Side-chain changes in a minibinder against a Saprospirales sulfurtransferase

The site on this rhodanese-related sulfurtransferase from Saprospirales posed a mixed chemical problem: a cluster of flexible, positively charged arginines lay beside a patch of leucines and aromatic rings. A binder had to accommodate both a surface that favors water and one that avoids it.

Target sequence: MQESPPSCPIPRWQLLKQELKNVGPEEFDHLRAAAEKGTLIDVRSEAEYGDFHLEGARNINYLGPNFLEEMDRLDPDKTYLVYCRSGRRSVRACTLMKNAGLKNLVHLDGGINAYAE

Starting minibinder, 70 residues: NFARDFRRYLARFADRFEGDPELPFDLLEWFAIEQGLEPEYVERAFDRLEDESEDFEAYLAAVERLYEAQ

The two are predicted to dock like this:
């Protein structure tokens, strides 16, 4: 019995991204200007954050040993704005956060790199 | 063996990942770093591995090959 071939695969993190609220740099800037203190989350490395980060961002390193512990301390009633360099790490972080019960998440599509486009 | 050690590592999170089917993917990245891969290398290399892997077992096998090539 032959099945139809599947469509061309896309990266798994891009499938996960489809389940998130993704915004571009202009809308992200509008939202972060009104954001509550501590709700703009930079999930890049400490070195990346120390070199440069969006004003007011809190660093919670996705690849760091304490990510789950820090995520668990977040308030599920707040709206979080989440970004990384290109989007992959932040999509994975948002997926973890969403599955842990944080339902009000805004993802910067394309990460910080989108500001240079 | 990398895969066997990973499954032992994964078991430490058993009470958590039953409600999060994506957590094993994240745990594998974190495990690879714990085993000595540089975080910047993991970030770049695993993007390609996600493109090449149809399911988690394929992803685990690909990461194992990457680790063993280091």
């Amino acid at each position: 019995m032959q099945e139809s071939p599947p469509s061309c695969p896309i990266p798994r993190w891009q499938l996960l991204k489809q389940e998130l609220k993704n915004v571009g740099p202009e809308e992200f800037d509008h939202l972060r200007a009104a954001a509550e203190k501590g709700t703009l989350i930079d999930v890049r490395s400490e070195a990346e954050y120390g070199d440069f980060h969006l004003e007011g961002a809190r660093n919670i390193n996705y690849l760091g040993p304490n990510f789950l512990e820090e995520m668990d301390r977040l308030d599920p009633d707040k709206t979080y704005l989440v970004y990384c360099r290109s989007g992959r790490r932040s999509v994975r972080a948002c997926t973890l956060m969403k599955n842990a019960g944080l339902k009000n998440l805004v993802h910067l599509d394309g990460g910080i790199n989108a500001y240079a486009e | 063996n990398f895969a066997r050690d990973f499954r032992r590592y994964l078991a430490r999170f058993a009470d958590r990942f039953e409600g999060d089917p994506e957590l094993p993917f994240d745990l594998l990245e974190w495990f690879a770093i714990e085993q000595g891969l540089e975080p910047e290398y993991v970030e770049r290399a695993f993007d390609r591995l996600e493109d090449e892997s149809e399911d988690f077992e394929a992803y685990l096998a690909a990461v194992e090959r990457l680790y063993e090539a280091q």

All structures and outcomes here came from computation, and none was measured experimentally. Each variant was compared with the working design, meaning the best one up to that point. Changes were always in the binder, and target residues are marked as such.

1. D51M replaced a helix 3 aspartate that rested against target P11. Incorporating it was predicted to reduce affinity sharply. The variant could not be placed reliably on the target, a result that the proline contact alone did not explain.

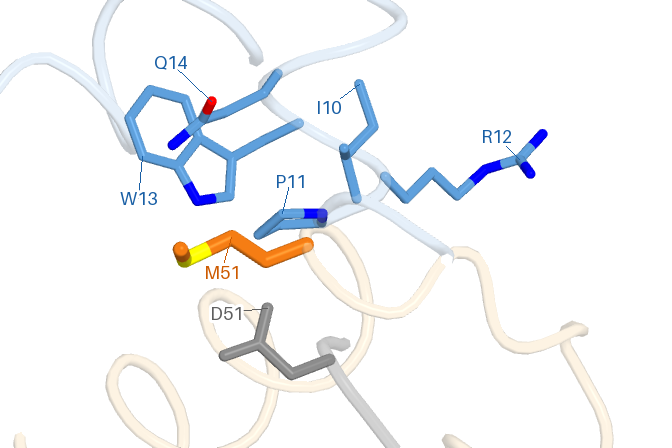
D51M laid onto the earlier pose, with the old side chain gray, the new one orange and target residues I10 to Q14 blue. Each close-up shows one of several predicted models, with close polar atoms joined by dashes; a bond that most other predictions lack is treated as absent in the text.

2. D26Q changed a helix 2 aspartate that hydrogen-bonded to target Y62, touched target L96 and formed a salt bridge with target R92. Given this change, the binder was expected to bind about as well as before, and D26 stayed. Glutamine touched both target Y62 and L96 and bonded to the tyrosine's backbone, suggesting that the charge was dispensable.

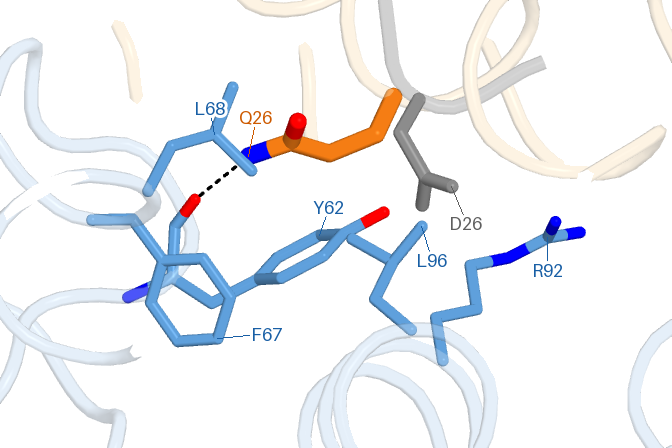
D26Q with target Y62, R92 and L96.

3. E50D shortened a helix 3 glutamate that lay against target W13 and paired with target R88 and R92. Of the two designs, the better predicted binder was the variant, which became the working design. D50 touched target R12 and W13 and made a backbone-to-backbone hydrogen bond with that arginine, while binder S53 bonded to the backbone of target I10. The shorter side chain probably let the main chains approach each other.

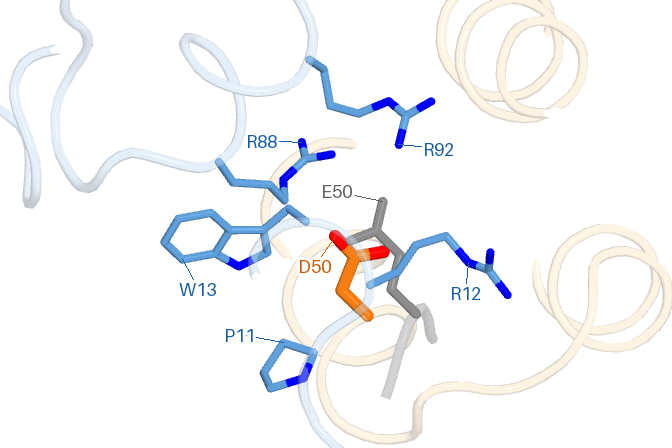
E50D with target R12, W13, R88 and R92.

4. E29V replaced a helix 2 glutamate that touched target L63 and paired with target R88. Once introduced, it improved predicted binding and was carried forward. Valine only grazed target Y62 and L63, but binder D47 gained a backbone hydrogen bond to target R88, while binder E22 and D26 lost salt bridges to target R92. The benefit may have come from neighbors resettling, though the contacts gave no clear cause.

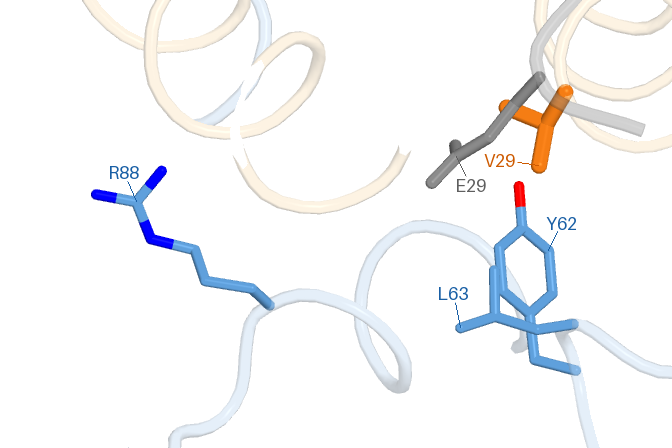
E29V with target Y62, L63 and R88.

5. D26G/D50L removed two aspartates: D26 hydrogen-bonded to target Y62, and D50 now bonded to the backbone of target R12 and W13 and paired with target R12 and R92. Incorporating both was predicted to reduce affinity greatly. The binder shifted, with G26 scarcely reaching target Y62 and L50 scarcely reaching target R92. Losing polar anchors on two helices was the likely cause, though their shares could not be separated.

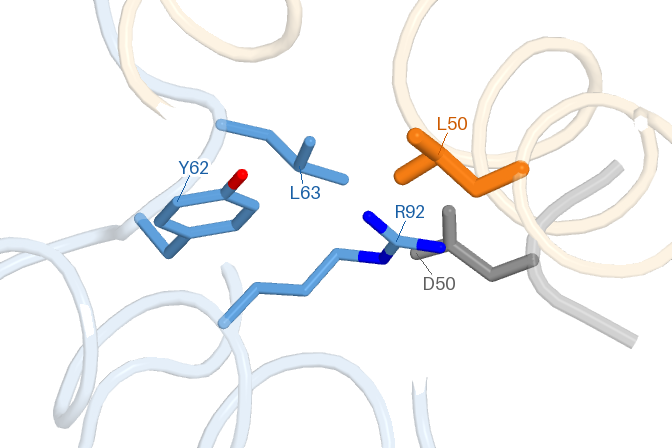
D50L with target Y62, L63 and R92, the old binder laid onto the new pose.

6. E43D shortened a helix 3 glutamate that touched target L63 and formed a salt bridge with target R89. With this change, the binder was expected to bind worse. Aspartate still touched both but paired with target R88 instead, and binder D47 lost its bonds to target R88 and R92. Glutamate's reach apparently mattered in distributing the acids among the arginines.

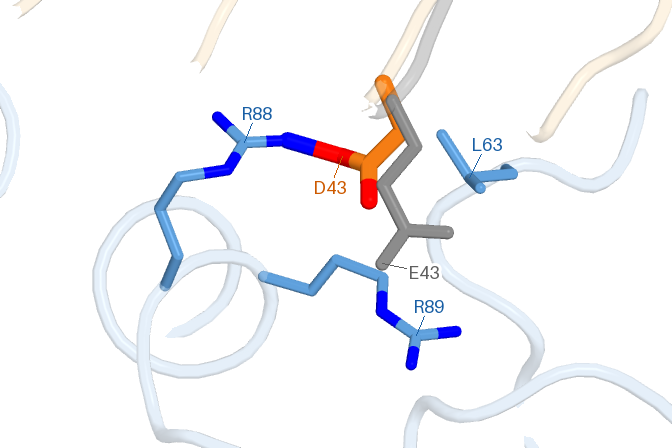
E43D with target L63, R88 and R89.

7. D47Q altered a helix 3 aspartate that made a backbone hydrogen bond to target R88 and a salt bridge with target R92. Between the variant and the working design, the prediction favored the working design. Glutamine merely brushed target R88, and binder D50 lost both salt bridges. A short acid here seemed to support the neighboring contacts as well as its own.

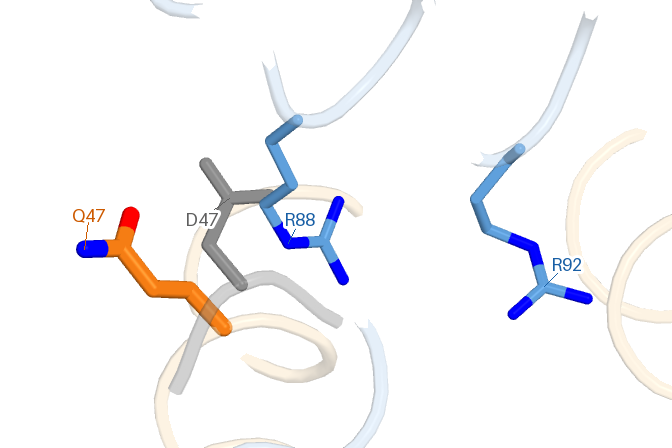
D47Q with target R88 and R92.

8. E22P replaced a helix 2 glutamate that paired with target R12 and lay against target L16 and T95. In this binder, it severely impaired modelled binding. No dependable bound arrangement emerged. Proline lacks both the charge and a backbone amide hydrogen, so it may have disturbed the helix while also removing the salt bridge.

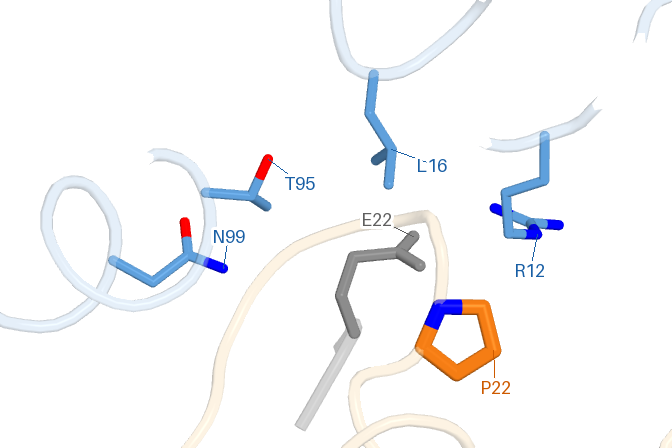
E22P with target R12, L16 and T95.

9. D50M/S53D changed the aspartate that held target R12, W13 and R92, along with a loop serine that grazed target R12. Incorporating the pair was predicted to lower affinity. Methionine only leaned on target R92, and D53 remained at the margin of target R12. The new acid evidently could not replace the bonds of D50, although neither change was tried alone.

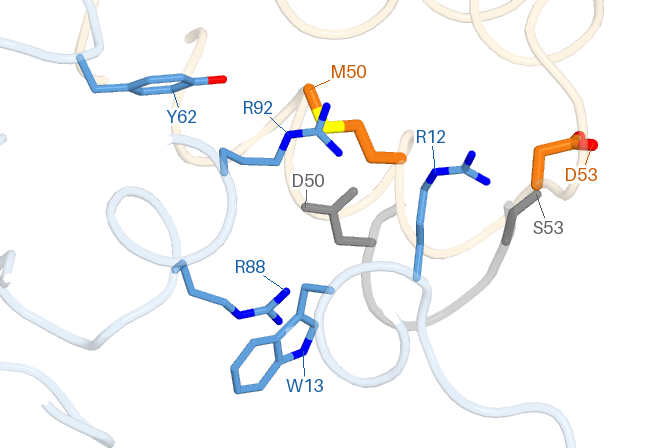
D50M/S53D with target R12, W13 and R92.

10. F13Y/W30D altered two aromatic residues. F13 in helix 1 touched target L68, while W30 in helix 2 covered target Y62, F67, L68 and L96 and hydrogen-bonded to the tyrosine's backbone. Given both changes, the binder was expected to bind far worse. It had no reliable placement on the target. Putting a charge into the hydrophobic patch was the likelier cause, but F13Y may have contributed.

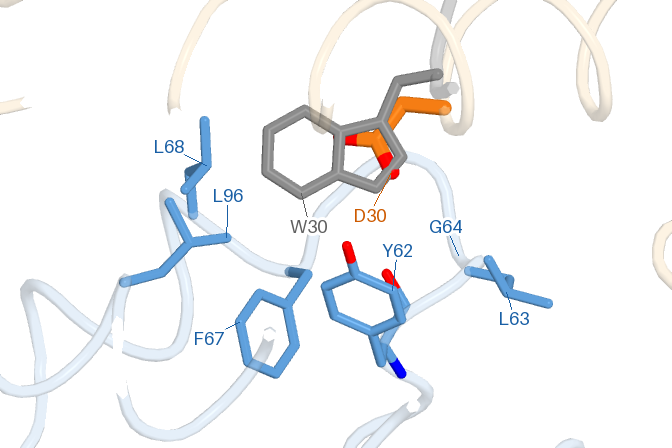
W30D with target Y62, F67, L68 and L96.

11. R16V/E43F replaced a helix 1 arginine that touched target L68 and paired with target D72, and the glutamate that met target L63 and R89. The better predicted binder was the working design, by a wide margin. V16 made no lasting contact, and F43 rested on target R89 without a salt bridge. Losing charge pairs at two separate parts of the interface plausibly explained the drop.

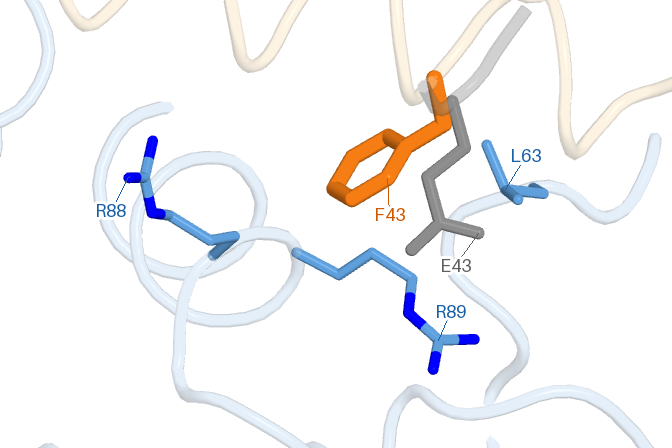
E43F with target L63, R88 and R89.

12. F25Q/D47E changed a helix 2 phenylalanine lying against target R12 and the aspartate that engaged target R88 and R92. Introduced together, they impaired predicted binding. Q25 hydrogen-bonded to target R92, but E47 kept only its packing against target R88, and binder D50 lost bonds to target R12 and W13. As with D47Q, a longer side chain may have fitted poorly, although F25Q could share the blame.

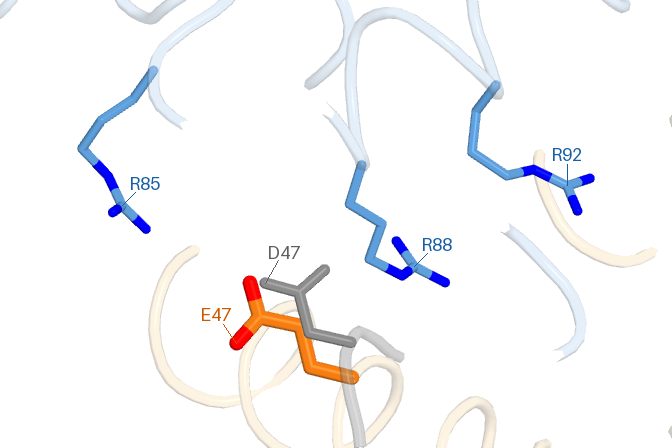
D47E with target R85, R88 and R92.

13. W30V shrank the tryptophan that spanned target Y62, F67, L68 and L96. Incorporating it was predicted to reduce affinity. Valine reached only target L68, and binder D26 lost hold of target Y62. New contacts from binder F17 to target L96, N99 and A100 did not compensate, suggesting that the patch needed the indole's breadth or its hydrogen bond.

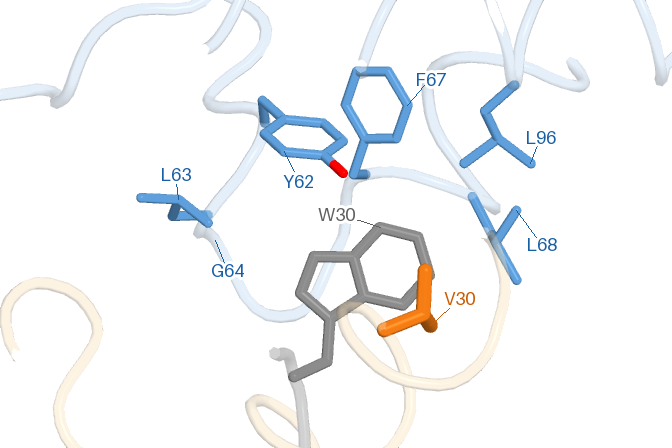
W30V with target Y62, F67, L68 and L96.

14. D20Q/A45L changed a loop aspartate that hydrogen-bonded to target N99 and a helix 3 alanine with no persistent target contact. With both, the binder was expected to bind better, and this became the working design. Q20 touched target L96 and N99 and bonded to the leucine's backbone, while binder L23 and D26 gained packing on the hydrophobic patch. Glutamine's reach and donor amide probably helped. L45 stayed off the interface, but an effect through helix stability remained possible.

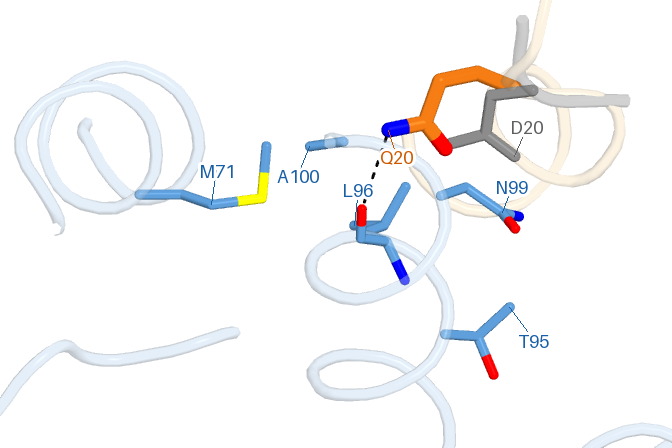
D20Q with target T95, L96 and N99.

15. W30V/E43K replaced the tryptophan on the hydrophobic patch and the glutamate now paired with target R85 and R89. Of the two designs, the working design was the better computed binder. V30 again touched only target L68, and K43 lay against target L63 and R89 without salt bridges. Since W30V alone had been unfavorable, the cost of reversing the charge was uncertain.

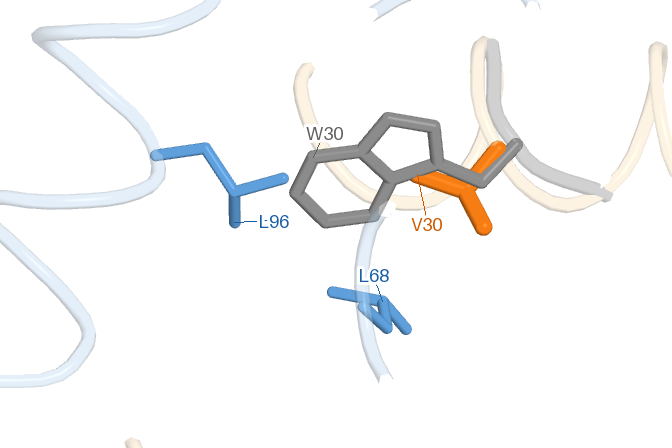
W30V with target L68 and L96, the old binder laid onto the new pose.

16. F46E replaced a helix 3 phenylalanine that only skimmed target R92. When introduced, it greatly impaired predicted binding. Glutamate formed a salt bridge with target R88, but binder E43 lost its pairing with target R85, and binder D47 its backbone bond to target R88. The extra acid may have competed with its neighbors, or the ring may have supported the binder's own fold.

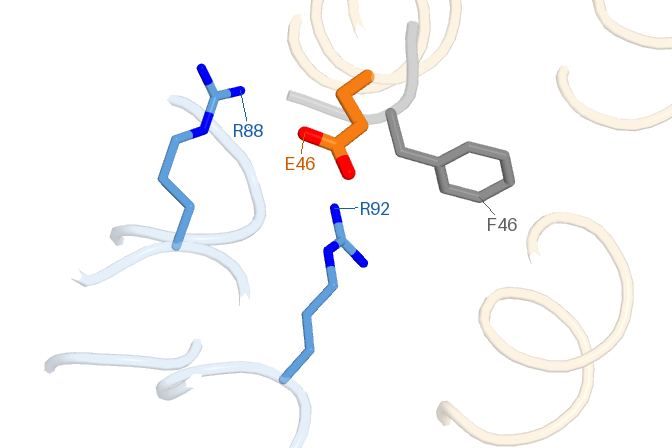
F46E with target R88 and R92.

17. G19H added a side chain to a loop glycine at the fringe of target N99. Incorporating it was predicted to leave affinity about the same, and it was not kept. Histidine likewise only grazed target N99, so this position seemed to offer it little to grip.

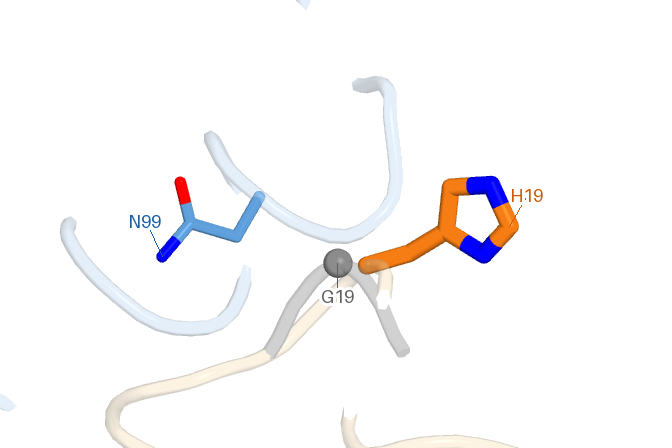
G19H with target N99.

18. R16F replaced the arginine that lay on target L68 and paired with target D72. Given this change, the binder was expected to bind less well. Phenylalanine found no stable contact, and binder F13 also came off target L68. As with valine here, a nonpolar side chain apparently could not substitute for a long, positively charged one.

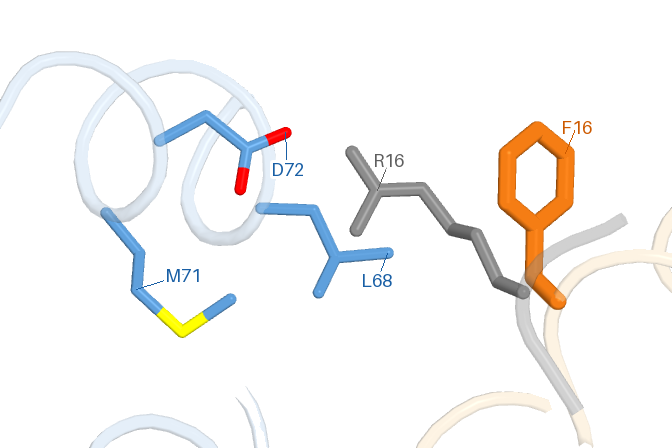
R16F with target L68, M71 and D72.

19. Q20V changed the loop glutamine that touched target L96 and N99 and bonded to the leucine's backbone. The better predicted binder of the pair was the working design. Valine touched only target N99, and binder W30 lost its packing against target Y62. Because L45 was present in both designs, this supported a contribution from glutamine's length and amide.

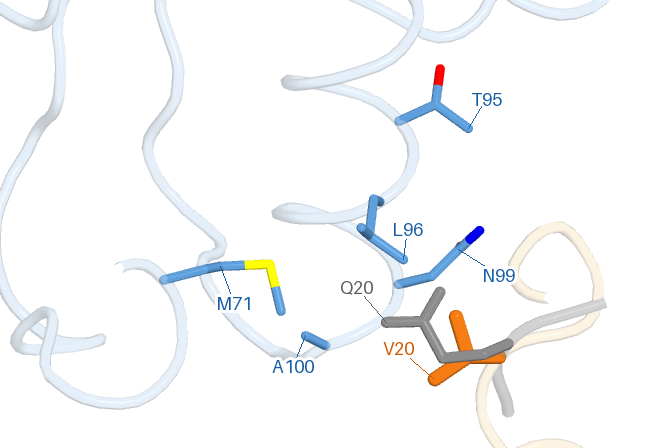
Q20V with target T95, L96 and N99.

The best design overall carried D20Q/E29V/A45L/E50D. It was predicted to bind far better than the start, and its interface was modelled with confidence.

Final sequence: NFARDFRRYLARFADRFEGQPELPFDLLVWFAIEQGLEPEYVERLFDRLDDESEDFEAYLAAVERLYEAQ

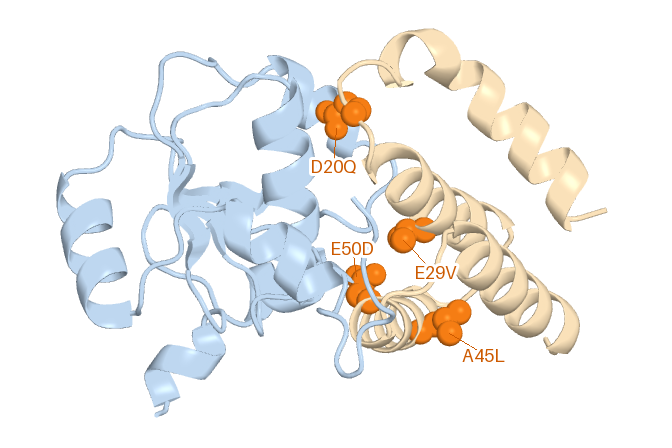
The whole final complex, with the target pale blue, the binder pale orange and side chains that differ from the start as orange spheres.

On the hydrophobic side, the predictions favored a broad aromatic residue, binder W30, covering target Y62, L63, F67, L68 and L96, with binder F13, L23 and I33 packing nearby. Around that patch they favored polar side chains able to reach a partner: binder R16 for target D72, Q20 for the backbone of target L96, and E22 for target R12. Binder position 26 accepted aspartate or glutamine against target Y62, and position 29 did better with valine than glutamate.

Facing the target's arginines, the predictions favored helix 3 acids of particular lengths: glutamate at 43 and aspartate at 47 and 50, the last accompanied by backbone bonds to target R12 and W13. They also favored keeping binder D51, which ended up bonded to target W13 and R88. They disfavored shrinking W30, placing proline at 22, trading the charged anchors for nonpolar residues, and replacing F46 with another acid, even one that formed a salt bridge.